Mutational analysis of a minibinder against an Alteromonadales glyoxalase

The target was a glyoxalase from Alteromonadales, possibly one domain of the protein. Its site consisted mainly of β-strands, with adjoining loops. All structures were computed and all outcomes inferred from them; nothing was measured.

Target sequence: MSDKIGEMAWLDLTVDNATEVKDFYQRVIGWQVENVAMGDHNDYVMKSPDSGEAISGICHAKGVNASMPATWLPYFLVKDINDAVANVIELGGELLTEIKQVGKDKHVVIKDPAGAVCSLYQQG

Starting 68-residue minibinder: MSREERARALAREILEAIKREATSDEIYELFRRFLEAGGDPAIFFEPEFAPDVPDGFHQFIMLYMKRR

Structure prediction before any mutation:
């Protein structure tokens, strides 16, 4: 089942030293960690200690992720990403990445007119 | 077929489904089966598979981990 349009589908962080940063948030928040192997490194799914639910991702800024901004990115669901991007540009925002596609899914990182950053996600 | 052979076959199916622009539900089901077969996401970075992995695949995997 898909999440509903306008809701936050995901939250992740992409940083140069994700190993140390996931330890930081484990200590600060009390998240539990599930490793996700990515070849020469792990990325991390952070989980609620109470429910076991996945709360966020903490990923290394490697490969195609090297240009991702080092800030927590909520992923907001949009109905049509091309329409959303057109509105972003018209209303004084900008794209920080190109639109990326996996199957029918698409996503893009944007900056709003105030300089705040988030991700837009279209489920296909 | 061994568990590893099954996992590798499923990894190929995942990349083929991505290439033909299958829905996320279809790809998620293949990924679920891949993990049940003992598949390790690291396989997608091996030379056999890496050339077919799209930009954005990391985020797709992470979102799958939330939804499973």
């Amino acid at each position: 089942m898909s999440d509903k349009i306008g809701e936050m589908a995901w939250l992740d962080l992409t940083v140069d030293n994700a190993t140390e940063v996931k330890d930081f948030y484990q200590r600060v928040i009390g998240w539990q960690v599930e490793n996700v192997a990515m070849g020469d490194h792990n990325d991390y799914v952070m989980k609620s200690p109470d429910s076991g639910e996945a709360i966020s991702g903490i990923c290394h800024a490697k490969g195609v992720n090297a240009s991702m901004p080092a800030t927590w990115l909520p992923y907001f669901l949009v109905k049509d990403i091309n329409d959303a991007v057109a509105n972003v540009i018209e209303l004084g925002g900008e794209l920080l990445t190109e639109i990326k596609q996996v199957g029918k899914d698409k996503h893009v990182v944007i900056k709003d007119p105030a300089g705040a950053v988030c991700s837009l996600y279209q489920q296909g | 077929m061994s568990r590893e052979e099954r996992a590798r076959a499923l990894a190929r199916e995942i990349l083929e489904a991505i290439k033909r622009e299958a829905t996320s539900d279809e790809i998620y089901e293949l990924f679920r089966r891949f993990l049940e077969a003992g598949g390790d996401p690291a396989i997608f970075f091996e030379p056999e598979f890496a050339p077919d992995v799209p930009d954005g695949f990391h985020q797709f995997i992470m979102l799958y981990m939330k939804r499973r």

Binder helix 4 initially laid Met62, Leu63, Met65 and Lys66 across a largely nonpolar target surface that included Trp10, Val36, Val45 and Tyr121. Binder Ile18, Pro54 and Phe60 gathered around target Val102, and binder Phe45 rested against target Met38 and Gly39. Each candidate was made from, and compared with, the baseline, meaning the best design up to that point.

(1) The combination D40E, F45Y, H58R and Q59E ranked higher and became the baseline. Whereas His58 had rested on target Met38, Arg58 formed a salt bridge with target Asp12 and hydrogen bonds to Thr14 and the His60 backbone, suggesting that a long cation suited this polar patch. Glu59 kept target His107 and exchanged a hydrogen bond to Asn65 for contact with Tyr75. Tyr45 stayed on target Met38, and Glu40 remained peripheral. The individual contributions were not separated.

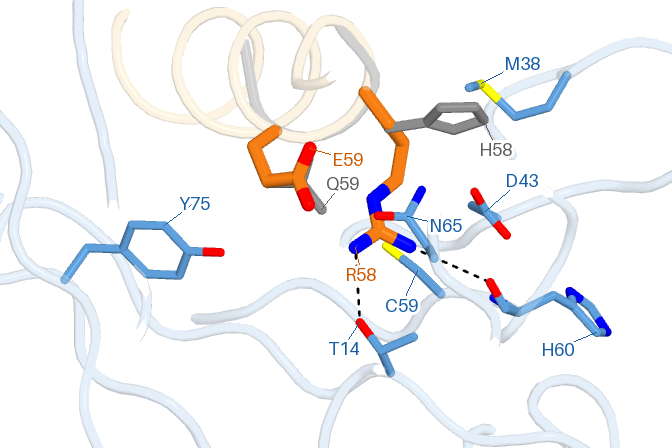
H58R and Q59E, with old side chains in gray, new ones in orange and target residues, including Thr14, Met38, His60 and Tyr75, in blue. The close-ups each come from a single predicted structure, whose polar contacts are dashed; the discussion ignores those that don't recur across predictions.

(2) Y28F with D55P was predicted to be beneficial, and both were carried forward. Pro55 kept contact with target Lys100 while removing a negative charge near target Glu98. Relieved repulsion or a stiffer loop may have helped, although Phe28, which gave up a marginal contact with target Asp105, could also have contributed.

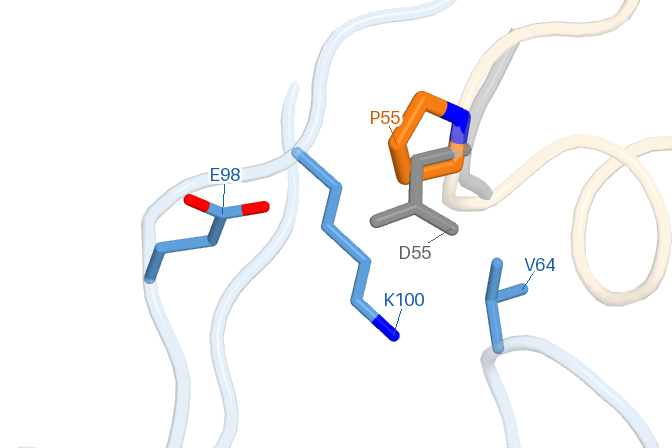
D55P beside target Val64, Glu98 and Lys100.

(3) Predicted affinity decreased with E21D, T23N, F28L and R68V. Asp21 gained hydrogen bonds to target Gln101 and Lys104, but Asn23 only grazed that lysine, and Val68 could not retain the salt bridge to target Glu34. Leu28 stayed off the interface. The losses plausibly outweighed the gains.

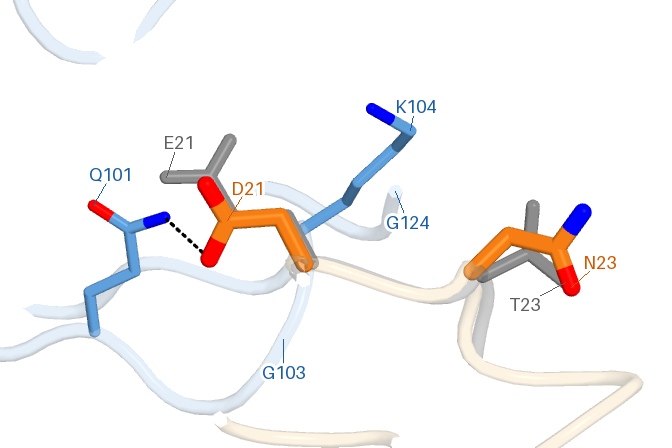
E21D and T23N near target Gln101, Lys104 and Gly124.

(4) Y45F with E59Q ranked far lower. In the baseline, Tyr45 contacted target Met38, while Glu59 lay on target His107 and hydrogen-bonded to Asn65. The candidate could not be placed reliably on the target, leaving the cost of these two reversions unexplained.

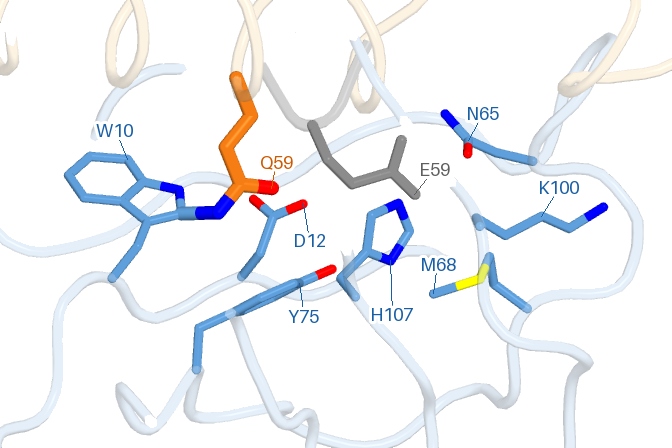
E59Q with target Asn65, Tyr75, Lys100 and His107.

(5) L63F was predicted to be neutral and was not kept. The ring retained leucine's contacts with target Ala9 and Tyr121 and also reached Trp10, Leu77 and Gln123. This surface apparently had room for extra bulk without rewarding it.

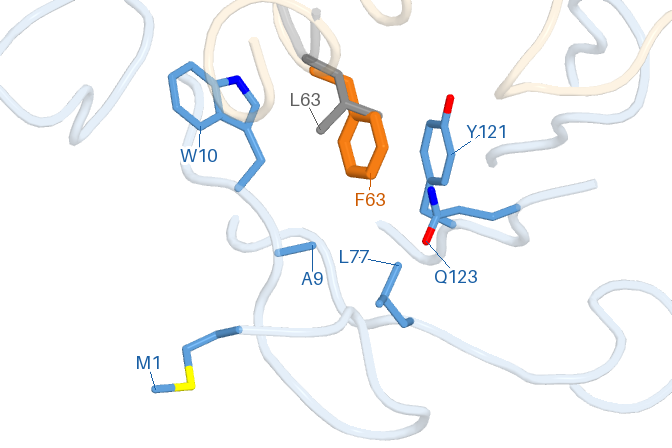
L63F among target Ala9, Trp10, Leu77 and Tyr121.

(6) A22E, R58Q, E59T and R68K gave a poorer predicted binder. Gln58 hydrogen-bonded to target Asp43 but lost arginine's links to Asp12 and Thr14, and the shorter Thr59 lost the bond to target Asn65. Glu22 and Lys68 preserved the bonds to target Lys104 and Glu34, respectively, making binder positions 58 and 59 the likelier causes.

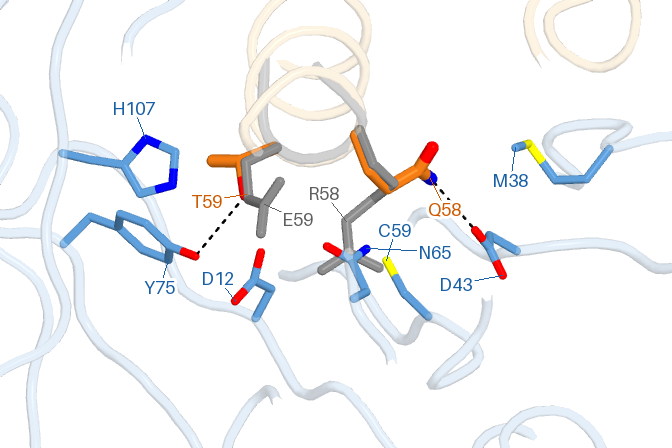
R58Q and E59T with target Asp12, Asp43, Asn65 and His107.

(7) R58H alone ranked lower. Like glutamine, histidine settled against target Met38 and Asp43, forfeiting the Asp12 salt bridge and the Thr14 hydrogen bond. This isolated a preference for binder Arg58, probably reflecting its reach and positive charge.

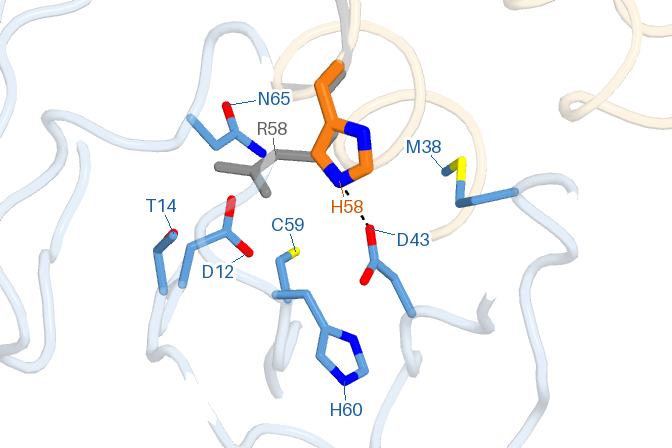
R58H near target Asp12, Thr14, Met38 and Asp43.

(8) With A22Q and M62I, predicted affinity decreased sharply. Gln22 kept the backbone bond to target Lys104. Met62 had spanned target Trp10, Val45 and Cys59, whereas Ile62 reached only the tryptophan. A shorter, β-branched side chain probably fitted this surface poorly, though it was not tested alone.

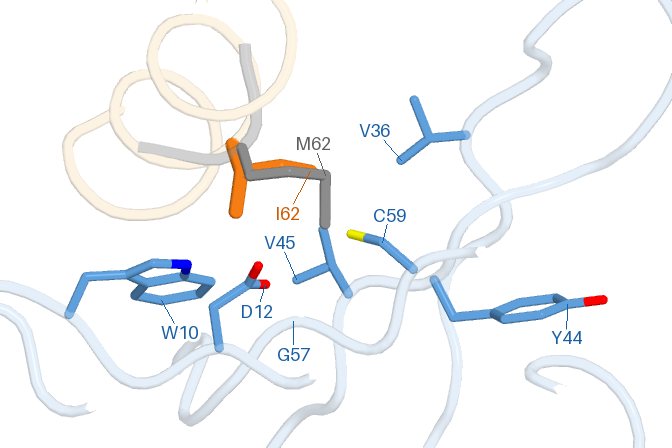
M62I against target Trp10, Val45 and Cys59.

(9) P41V, P54N, E59N and M62S together were predicted to be strongly deleterious. No dependable model of the complex emerged. Small, polar serine was unlikely to replace the nonpolar packing of Met62, but the candidate also altered the binder residues facing target Val36, Val102 and His107, so the cause remained open.

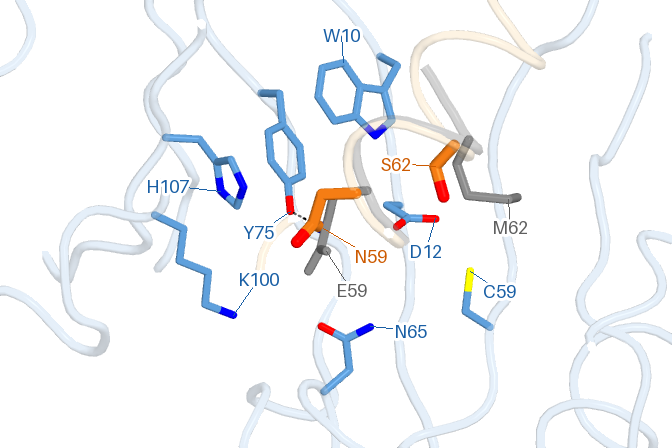
E59N and M62S with target Trp10, Cys59, Asn65 and His107.

(10) The candidate carrying A22R, F57I, M65H and R67Y ranked about level with the baseline, which was retained. Arg22 preserved the bond to target Lys104, as expected of a main-chain interaction, and Ile57 remained marginal. His65 kept target Val45 but lost Val36, while Tyr67 traded contact with target Met1 for a hydrogen bond to Gln123. These positions appeared tolerant, unless opposing effects cancelled.

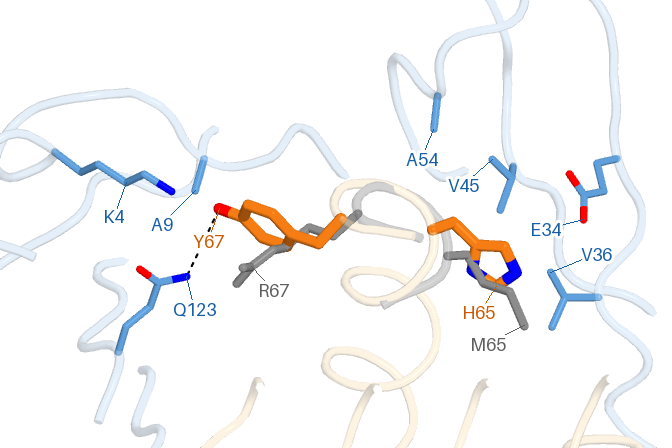
R67Y and M65H near target Val36, Val45 and Gln123.

(11) Y45F by itself produced a far poorer predicted binder, with no reliable placement on the target. Losing the hydroxyl could therefore account for candidate 4. The contact of Tyr45 with target Met38 did not explain this sensitivity, and because the starting design had accommodated Phe45, the effect may have depended on the surrounding sequence.

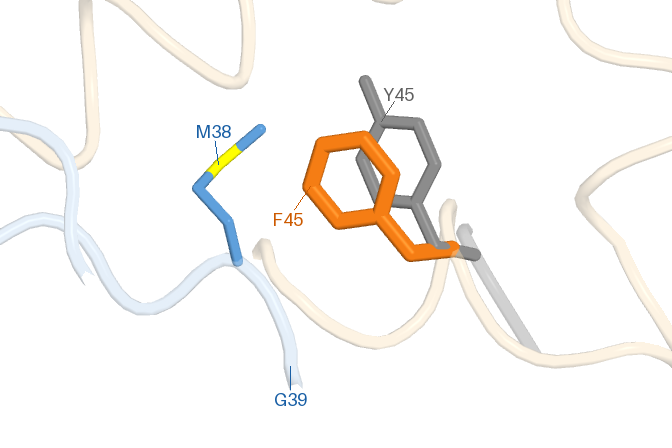
Y45F laid onto the baseline pose, beside target Met38 and Gly39.

(12) I18L with S24Q left predicted affinity essentially unchanged, and neither was adopted. Leu18 still lay against target Val102. Gln24 retained serine's bonds to target Asp105 and Gly124 and added one to Gln123, perhaps with little net benefit because water competes for such polar groups.

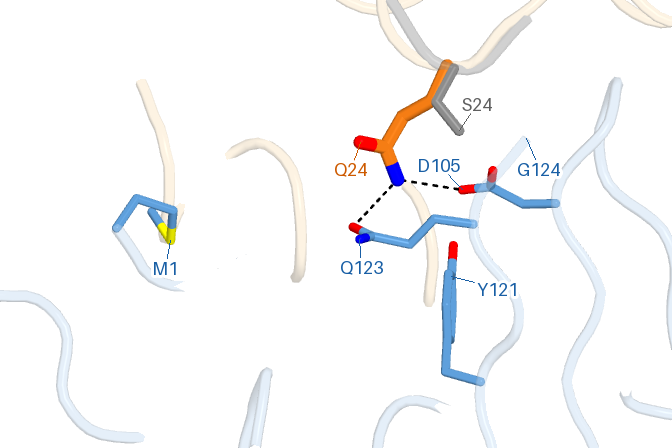
S24Q with target Asp105, Gln123 and Gly124.

(13) A22G with E59R ranked far lower, and its binding mode was uncertain. Arg59 reversed the charge of a residue that had contacted target Asn65 and His107, possibly repelling nearby target Lys100. Gly22 might also have loosened the loop that bonded to target Lys104.

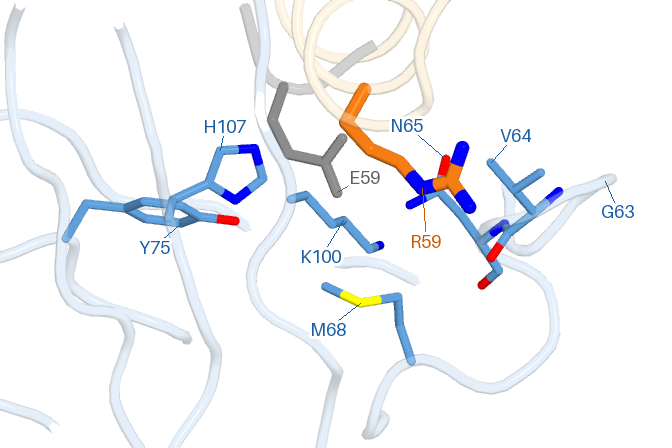
E59R superimposed on the baseline pose, with target Asn65, Lys100 and His107.

(14) L63V was predicted to be neutral, leaving the baseline in place. Val63 kept target Tyr121 and contacted Tyr75 instead of Ala9. Together with L63F, this suggested that the position accepted hydrophobic side chains of quite different sizes.

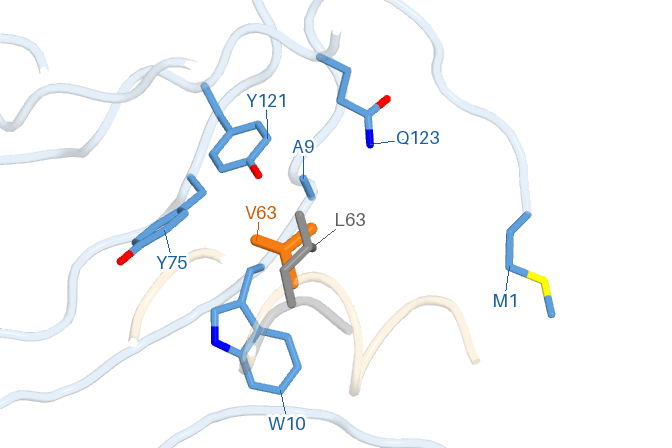
L63V among target Ala9, Tyr75 and Tyr121.

(15) The mutations I18L, F60L, K66L and R67I decreased predicted affinity. Leu60 and Ile67 kept their respective target partners, Val102 and Met1, while Leu66 stayed on target Trp10 but shifted from Ala9 and Ala54 toward Val45, Ser56 and Gly57. Leu18 left target Val102, and binder Ala22 and Thr23 lost their hold on target Lys104. That disengagement may have mattered, although I18L had been tolerated in candidate 12.

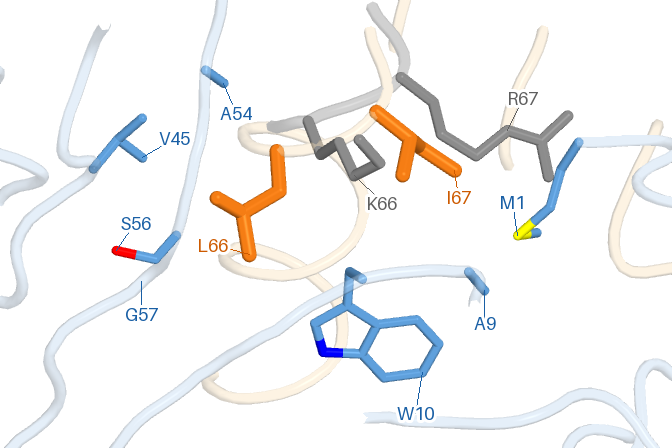
K66L and R67I near target Met1, Trp10, Val45 and Ala54.

(16) Y64M ranked higher and became the baseline. Neither side chain made persistent contact with the target, so the benefit was presumably indirect, perhaps through packing within the binder. Elsewhere, binder Gly56 gained a backbone hydrogen bond to target His107, and binder Glu21 and Phe60 packed against target Gly103 and Asp105, respectively. Binder Met65 lost contact with target Val45.

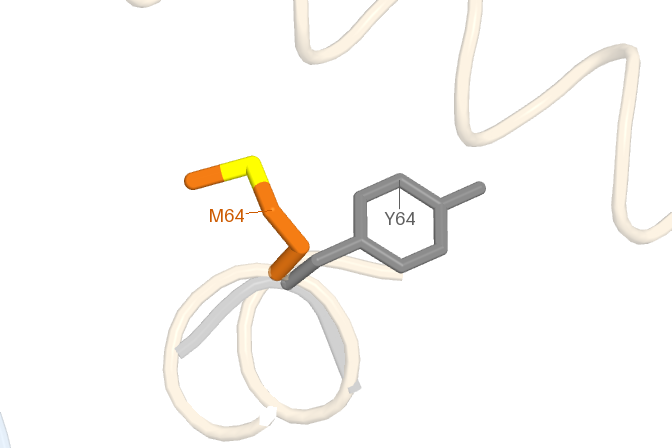
Y64M, with no target residue close enough to be drawn.

(17) Y45K, G56V, F60S and K66M were predicted to be strongly deleterious, yielding no trustworthy complex. They removed the aromatic rings facing target Met38 and Val102, added bulk where binder Gly56 bonded to target His107, and replaced the lysine lying across target Ala9, Trp10 and Ala54. Loss of Tyr45 was a plausible cause given Y45F, but any of the four could have contributed.

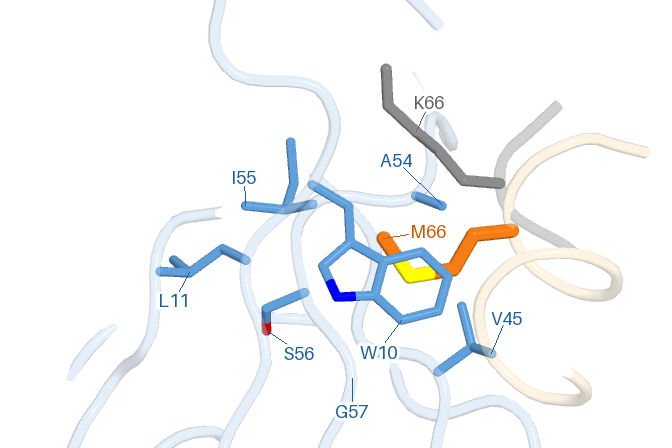
K66M beside target Trp10, Val45 and Ala54.

The best design was candidate 16, which ranked far higher than the start and carried Y28F, D40E, F45Y, D55P, H58R, Q59E and Y64M.

Final sequence: MSREERARALAREILEAIKREATSDEIFELFRRFLEAGGEPAIFYEPEFAPDVPPGFREFIMLMMKRR

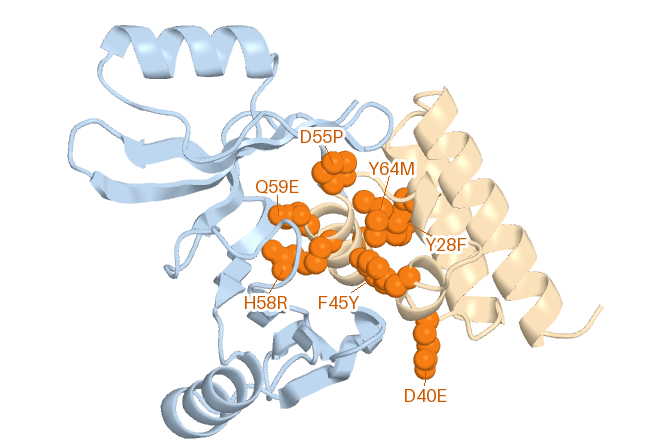
The whole final complex, with the target in pale blue, the binder in pale orange and side chains that differ from the start as orange spheres.

Overall, the predictions favored a binder helix covering the target's nonpolar strand surface, supported by polar contacts. Single mutations gave the clearest support to binder Tyr45 against target Met38, binder Arg58 near target Asp12 and Thr14, and binder Met64 away from the interface. Arg58 kept its Thr14 hydrogen bond in the final model, though not the salt bridge. Combined mutations pointed less firmly to a long, flexible Met62 over target Val45 and Cys59, an acidic Glu59 beside target His107, and an uncharged Pro55.

The favored design also kept hydrophobic Ile18 and Phe60 on target Val102, a salt bridge from Arg68 to target Glu34, and main-chain bonds from Ala22, Ser24 and Ala42 to target Lys104, Gly124 and Ala37. Binder position 63 accepted valine, leucine or phenylalanine, and extra contacts there brought no predicted gain. The predictions argued against replacing Tyr45 or Arg58 and, more tentatively, against shortening Met62 or placing a positive charge at binder position 59.